# Changing a nanobody against an S1 motif domain-containing protein

The target is an S1 motif domain-containing protein from Amycolatopsis: MTNDAEWAAAKERFPIGSAVAAVVEQHLPFGMVVTLPGGLPALIDAISYRPGGEDVFDHSKWPATGESIEAVVADHRDRNRQIQLRVGPPVWEKTGSVRA

The starting nanobody, numbered sequentially like the target: QVQLVESGGGLVRTGGSLRLSCAASGSTDDYSLFKWYRQAPGLQREWIATITPFGGVAYASSVEGRFTGSRENEETVYLYLNNLEPEDTAVYYCEVTLGWSGESYWGQGTQVTVSS

Folding the sequences together gives this model.
Amino acid sequence: MTNDAEWAAAKERFPIGSAVAAVVEQHLPFGMVVTLPGGLPALIDAISYRPGGEDVFDHSKWPATGESIEAVVADHRDRNRQIQLRVGPPVWEKTGSVRA
Amino acid sequence: QVQLVESGGGLVRTGGSLRLSCAASGSTDDYSLFKWYRQAPGLQREWIATITPFGGVAYASSVEGRFTGSRENEETVYLYLNNLEPEDTAVYYCEVTLGWSGESYWGQGTQVTVSS
Repeated sequence: MTNDAEWAAAKERFPIGSAVAAVVEQHLPFGMVVTLPGGLPALIDAISYRPGGEDVFDHSKWPATGESIEAVVADHRDRNRQIQLRVGPPVWEKTGSVRA
Repeated sequence: QVQLVESGGGLVRTGGSLRLSCAASGSTDDYSLFKWYRQAPGLQREWIATITPFGGVAYASSVEGRFTGSRENEETVYLYLNNLEPEDTAVYYCEVTLGWSGESYWGQGTQVTVSS
């Protein structure tokens, strides 16, 4: 994302709570980089891949690069113009509240 | 090369609270992943929390609601231990995994002892 108009359009195309198909591009210690429809990059962070709602995160169980998975748009991070996704339940936050 | 130092452990009574700190030095990686573990004598090490560079914190169900993880910056995380019970007695360890290289580092641990 290189300008505000492109970022606004991305947020409109991928609203928080929407289901999306994503292709896994890369495994990193902090999460998976994926590609959304139309080529936009997004992130599933290390604690947001929980297809069975599990407590323990085993990144050896992450889908392979090139695999298509179904995810939910969890957040639009305006500071770095990043779309974040989750698979399974929302992550915890500091006070035990859940974010989308 | 990264060095981790845990601190803040000690002796507290049941129902008490502690704040543990984990400070990394020598790291400049802004995508580092921090995890907290604990190990009681004779038991396997238990994962208790993961703190991501993106503001997310996940907890083991055994501590959820009583422990709170937070991240001050790229090098420092905290674990707030509340409503402590004798079964929380353990050495608490911090692990950092550098976001780009994938290298992991462990601290020496800090002892938490909860008396009845």

All structures and binding effects here are computed predictions, not measurements.

## F54Y and L98G

The binder's F54, in CDR2, rests against the target's F30, L43 and D45, and its backbone hydrogen-bonds to R77. L98, in CDR3, grazes the target's P29. How do tyrosine and glycine compare with the starting design, our first reference?

The modelled interface deteriorates sharply, leaving no reliable pose. The hydroxyl may crowd a snug site, or glycine may loosen CDR3.

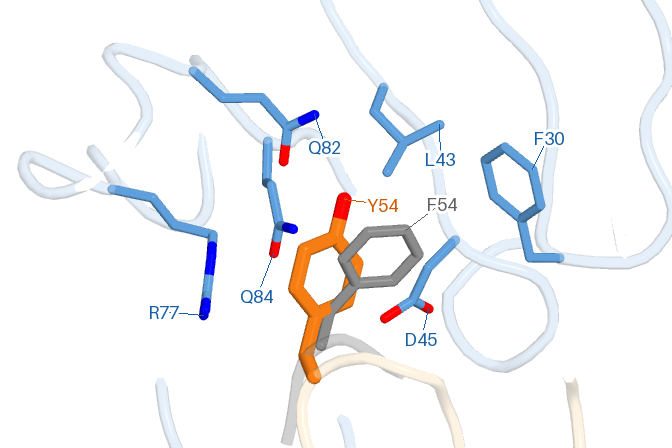
F54Y overlaid on the reference pose near the target's F30, L43 and D45, with the old side chain gray, the new orange and target residues blue. Throughout, dashed lines are the polar contacts of just the one model drawn; a bond that most other predictions lack is treated as absent in the text.

## Y31F, V57I and G99M

Y31, in CDR1, lies against the target's F30. V57 skims the target's I47 and W92, and G99 its L28, P29 and F30. Does more hydrophobic character help?

This candidate has no dependable placement, and the modelled interface deteriorates greatly. One possibility is that CDR3 needs glycine's flexibility at 99.

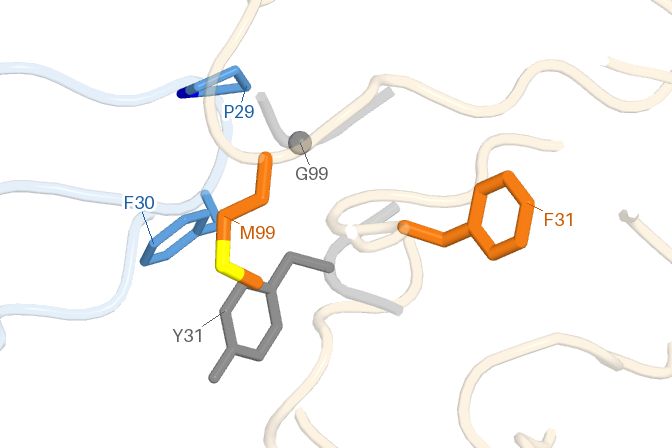
G99M and Y31F beside the target's P29 and F30.

## T50D, G56T and G99A

In CDR2, T50 presses on the target's I47 and G56 brushes it, while G99 borders the target's F30. What happens with an acid and two fewer glycines?

A large deterioration of the modelled interface follows, with the pose uncertain. Aspartate probably suits nonpolar I47 poorly, though either glycine could matter too.

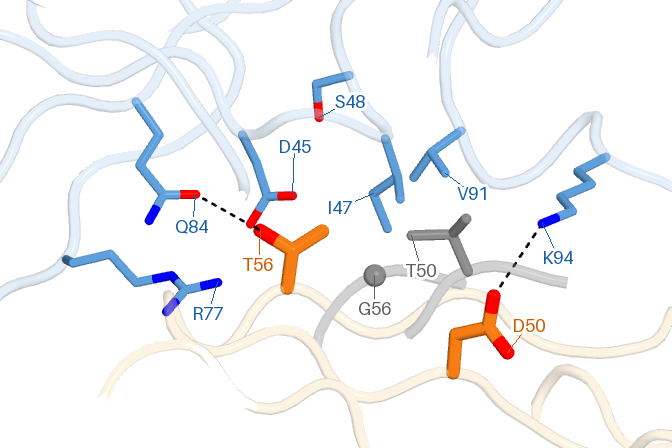
G56T and T50D near the target's D45, I47 and S48.

## T52F, P53Y and T97Y

The binder's T52, P53 and T97 meet the target's I47, F30 and P29, respectively. Can aromatic rings extend these contacts?

The modelled interface deteriorates severely, and no convincing pose emerges. The rings may need more room than these close contacts allow.

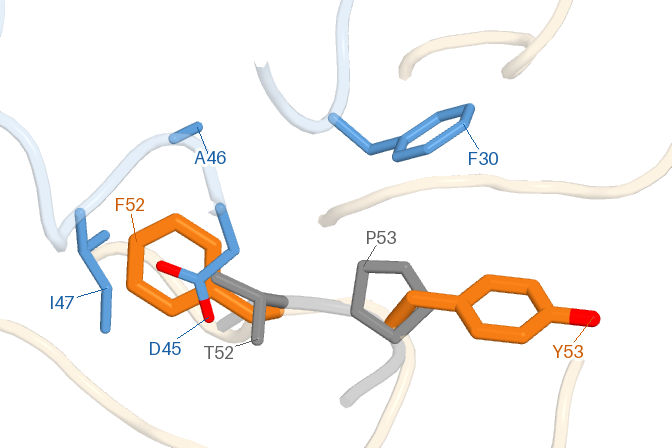
T52F and P53Y overlaid on the reference pose by the target's F30, D45 and I47.

## T50S and T52I

Both threonines lean on the target's I47. What if one loses a methyl and the other trades its hydroxyl for more hydrocarbon?

Modest as the changes look, the modelled interface deteriorates steeply and the placement becomes unreliable. With the target's D45 nearby, position 52 may need its hydroxyl, or position 50 may miss its methyl.

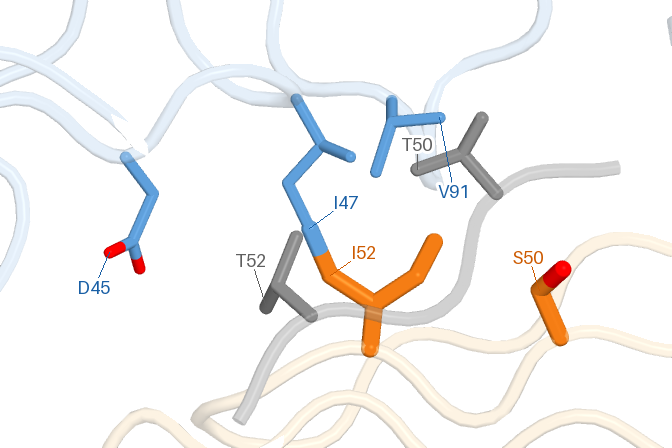
T52I and T50S beside the target's D45 and I47.

## Y31M, T52F and V57M

Y31 contacts the target's F30, T52 sits against its I47, and V57 lightly touches I47 and W92. Do flexible methionines and a ring fit here?

No trustworthy pose results, and the modelled interface deteriorates markedly. T52F recurs, again suggesting limited space, although it is never tested alone.

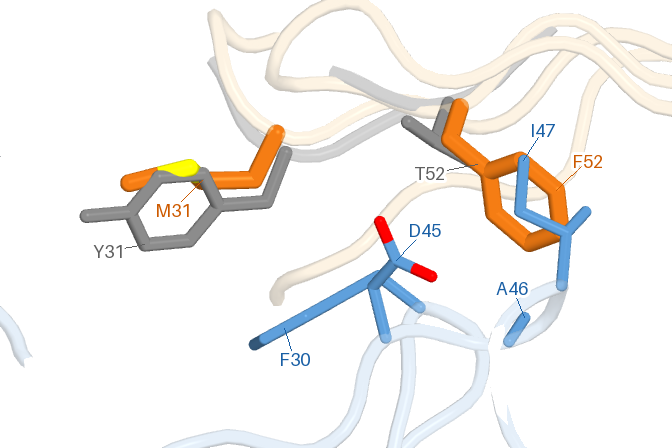
T52F and Y31M overlaid on the reference pose near the target's F30, D45 and I47.

## L33Y, G56I and L98E

L33, in CDR1, meets the target's A46, while G56 and L98 only graze the target's I47 and P29, respectively. Will added bulk and a charge make more of these positions?

The modelled interface deteriorates heavily, with no clear placement. Crowding at 33 or 56 is plausible, as is a poor match between glutamate and proline.

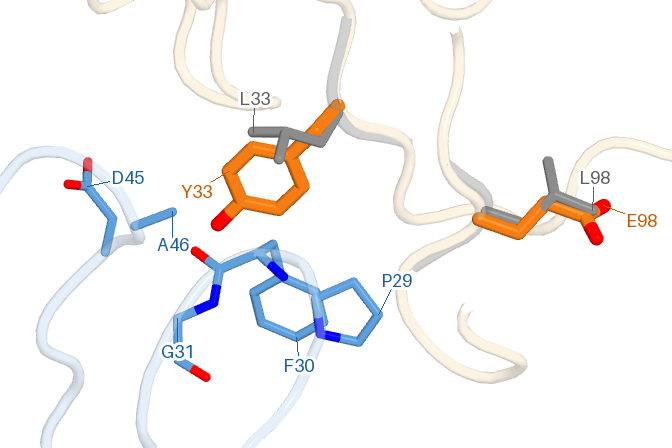
L33Y and L98E overlaid on the reference pose near the target's P29, F30 and A46.

## A58G and W100F

A58, in CDR2, nestles against the target's I47, F57 and W92. W100, in CDR3, covers the target's L28 and F30. How do smaller residues fare?

The modelled interface deteriorates, though less drastically than in earlier candidates, and the pose is uncertain. Both changes remove nonpolar surface, which probably costs packing.

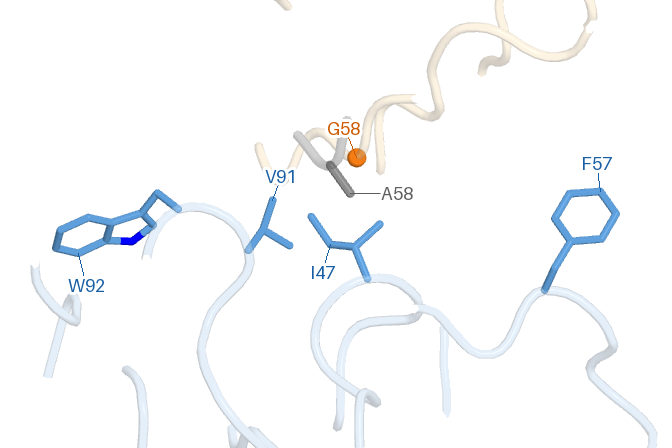
A58G among the target's I47, F57, V91 and W92.

## T28I, Y31K and T97I

The binder's T28 has no lasting target contact, Y31 lies on the target's F30, and T97 on its P29. What do two isoleucines and a lysine bring?

The modelled interface improves, and this candidate becomes the reference. K31 still meets F30, presumably through its hydrocarbon stem, while I97 only brushes P29 and I28 has no steady partner. The binder's L33 gains contact with F30, and A58 loses the target's F57. Closer packing around F30 may help, but no single change can be credited.

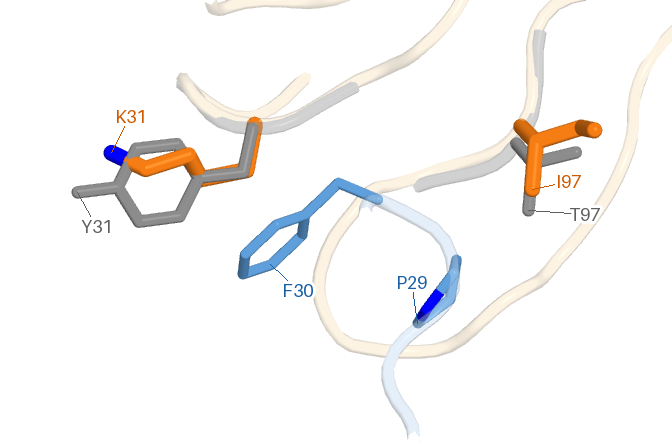
Y31K and T97I beside the target's P29 and F30.

## F54L, A58F and Y59F

F54 still spans the target's F30, L43 and D45. A58 meets the target's I47, and Y59 now skims its D55 and K94. Can CDR2 redistribute its aromatic bulk?

The modelled interface deteriorates sharply, without a credible pose. Leucine may not replace the flat ring at 54, and phenylalanine may overfill position 58.

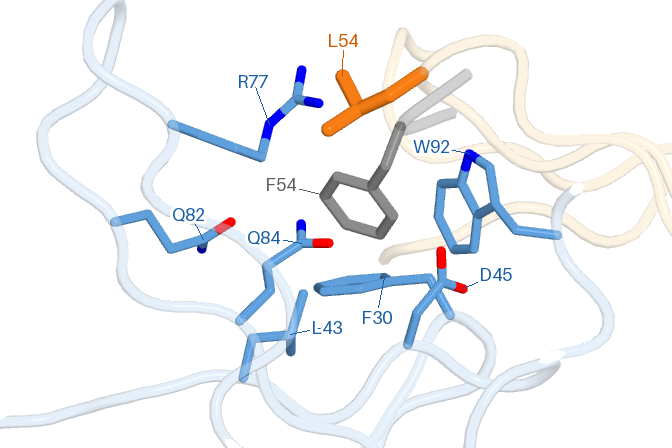
F54L overlaid on the reference pose among the target's F30, L43, D45 and R77.

## L33I, P53L and F54L

L33 now rests on the target's P29 and F30, and P53 and F54 also press on F30. Will other hydrophobic shapes serve?

Here the modelled interface deteriorates greatly and the placement is doubtful. All three positions stay nonpolar, so shape probably matters around F30.

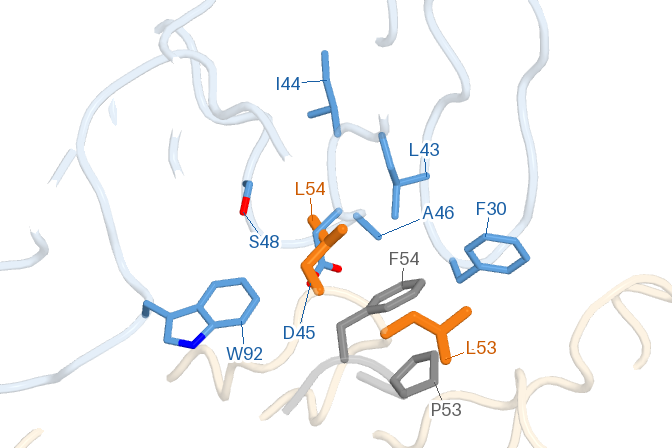
F54L and P53L overlaid on the reference pose near the target's F30, L43 and D45.

## K31Y and S32L

K31 touches the target's F30, while its neighbor S32 has no steady target partner. What comes of restoring tyrosine with a leucine beside it?

The modelled interface deteriorates severely, and no pose is reliable. Tyrosine was compatible with the starting pose, so leucine may disturb CDR1, though losing lysine could also contribute.

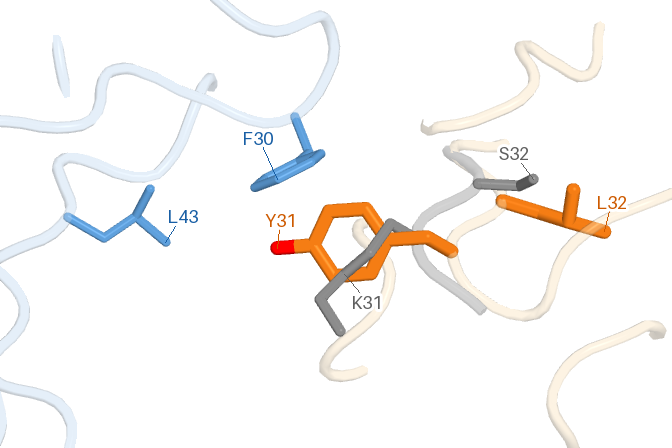
K31Y and S32L overlaid on the reference pose by the target's F30 and L43.

## L33E and A58D

L33 lies against the target's P29 and F30, and A58 against its I47. Can these sites take acids?

The pose becomes uncertain as the modelled interface deteriorates steeply. Burying carboxylates against nonpolar side chains likely strips away their water with little in return.

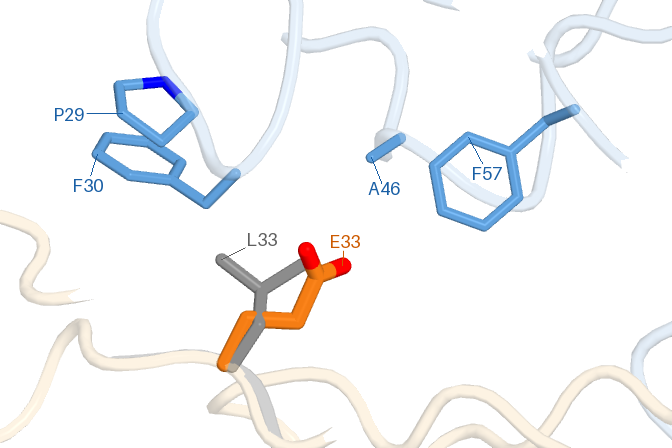
L33E overlaid on the reference pose near the target's P29, F30 and A46.

## F54Y, G56M and W100L

F54 and W100 both contact the target's F30, with W100 also reaching its L28. G56 grazes the target's I47 and W92. How does enlarging CDR2 while trimming CDR3 work out?

The modelled interface deteriorates heavily, with no dependable placement. Each change echoes an earlier setback, so crowding in CDR2 and lost tryptophan packing are both plausible.

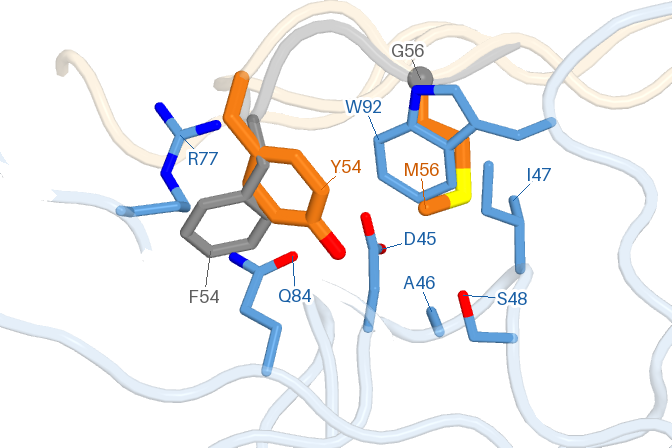
F54Y and G56M overlaid on the reference pose near the target's D45, I47 and R77.

## T52S and P53A

In the reference, T52 hydrogen-bonds to the target's D45 and lies against D45 and I47, while P53 meets the target's F30. What does shrinking both do?

The modelled interface improves greatly, making this the new reference. S52 keeps the hydrogen bond and the I47 contact, while A53 only brushes F30. F54 trades its backbone hydrogen bond to the target's R77 for packing against it. The smaller pair may let CDR2 settle better, consistent with the setbacks of bulkier variants, though the two effects cannot be separated.

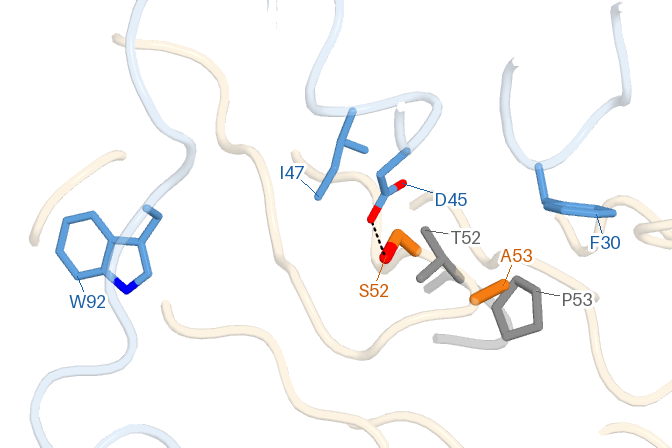
T52S and P53A near the target's F30, D45 and I47.

## K31F, A58G and G102S

K31 rests on the target's F30, A58 on its I47, and G102, in CDR3, skims its P29. What follows from a ring, a lost methyl and a new serine?

The modelled interface deteriorates sharply, and the pose shifts. F31 keeps F30 and S102 still skims P29, but G58 scarcely reaches I47. The binder's L33 slides from F30 to P29, and its Y59 and E64 lose the target's W92. Alanine's methyl may help seat CDR2, as the earlier A58G candidate also hints.

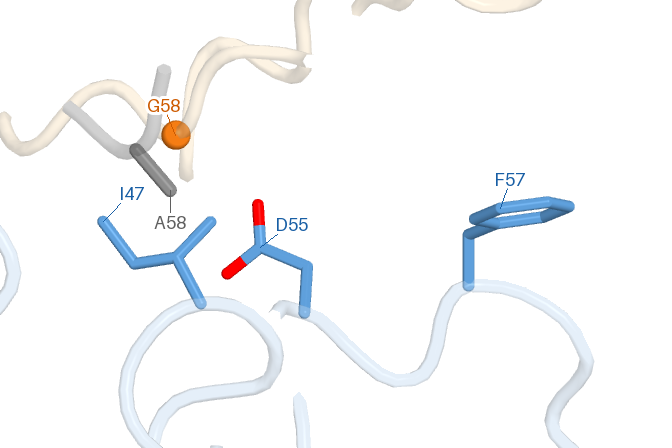
A58G near the target's I47, D55 and F57.

## What this target wants

The best design carries T28I, Y31K, T52S, P53A and T97I, and its confidently modelled interface improves greatly on the start: QVQLVESGGGLVRTGGSLRLSCAASGSIDDKSLFKWYRQAPGLQREWIATISAFGGVAYASSVEGRFTGSRENEETVYLYLNNLEPEDTAVYYCEVILGWSGESYWGQGTQVTVSS

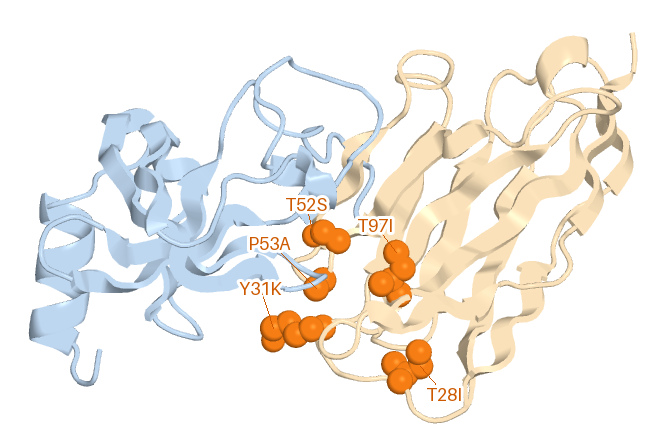
The final complex, with the target pale blue, the binder pale orange and side chains that differ from the start as orange spheres.

The predictions favor a largely nonpolar cradle for the target's F30, built from the binder's K31 stem, L33, F54 and W100. Phenylalanine at 54 also reaches the target's L43, D45, R77 and Q84, and tryptophan at 100 covers its L28.

Around the target's I47, they favor compact side chains: T50, A58 and S52, which also hydrogen-bonds to the target's D45 and is followed by a small alanine at 53. Farther along, the binder's Y59 and framework E64 rest on the target's W92, and framework W47 on its F57.

They disfavor acids at 33, 50 and 58, bulk at 52, 53 and 56, glycine at 58, and replacing F54, G99 or W100. Since every candidate combines changes, each single-position preference remains an inference.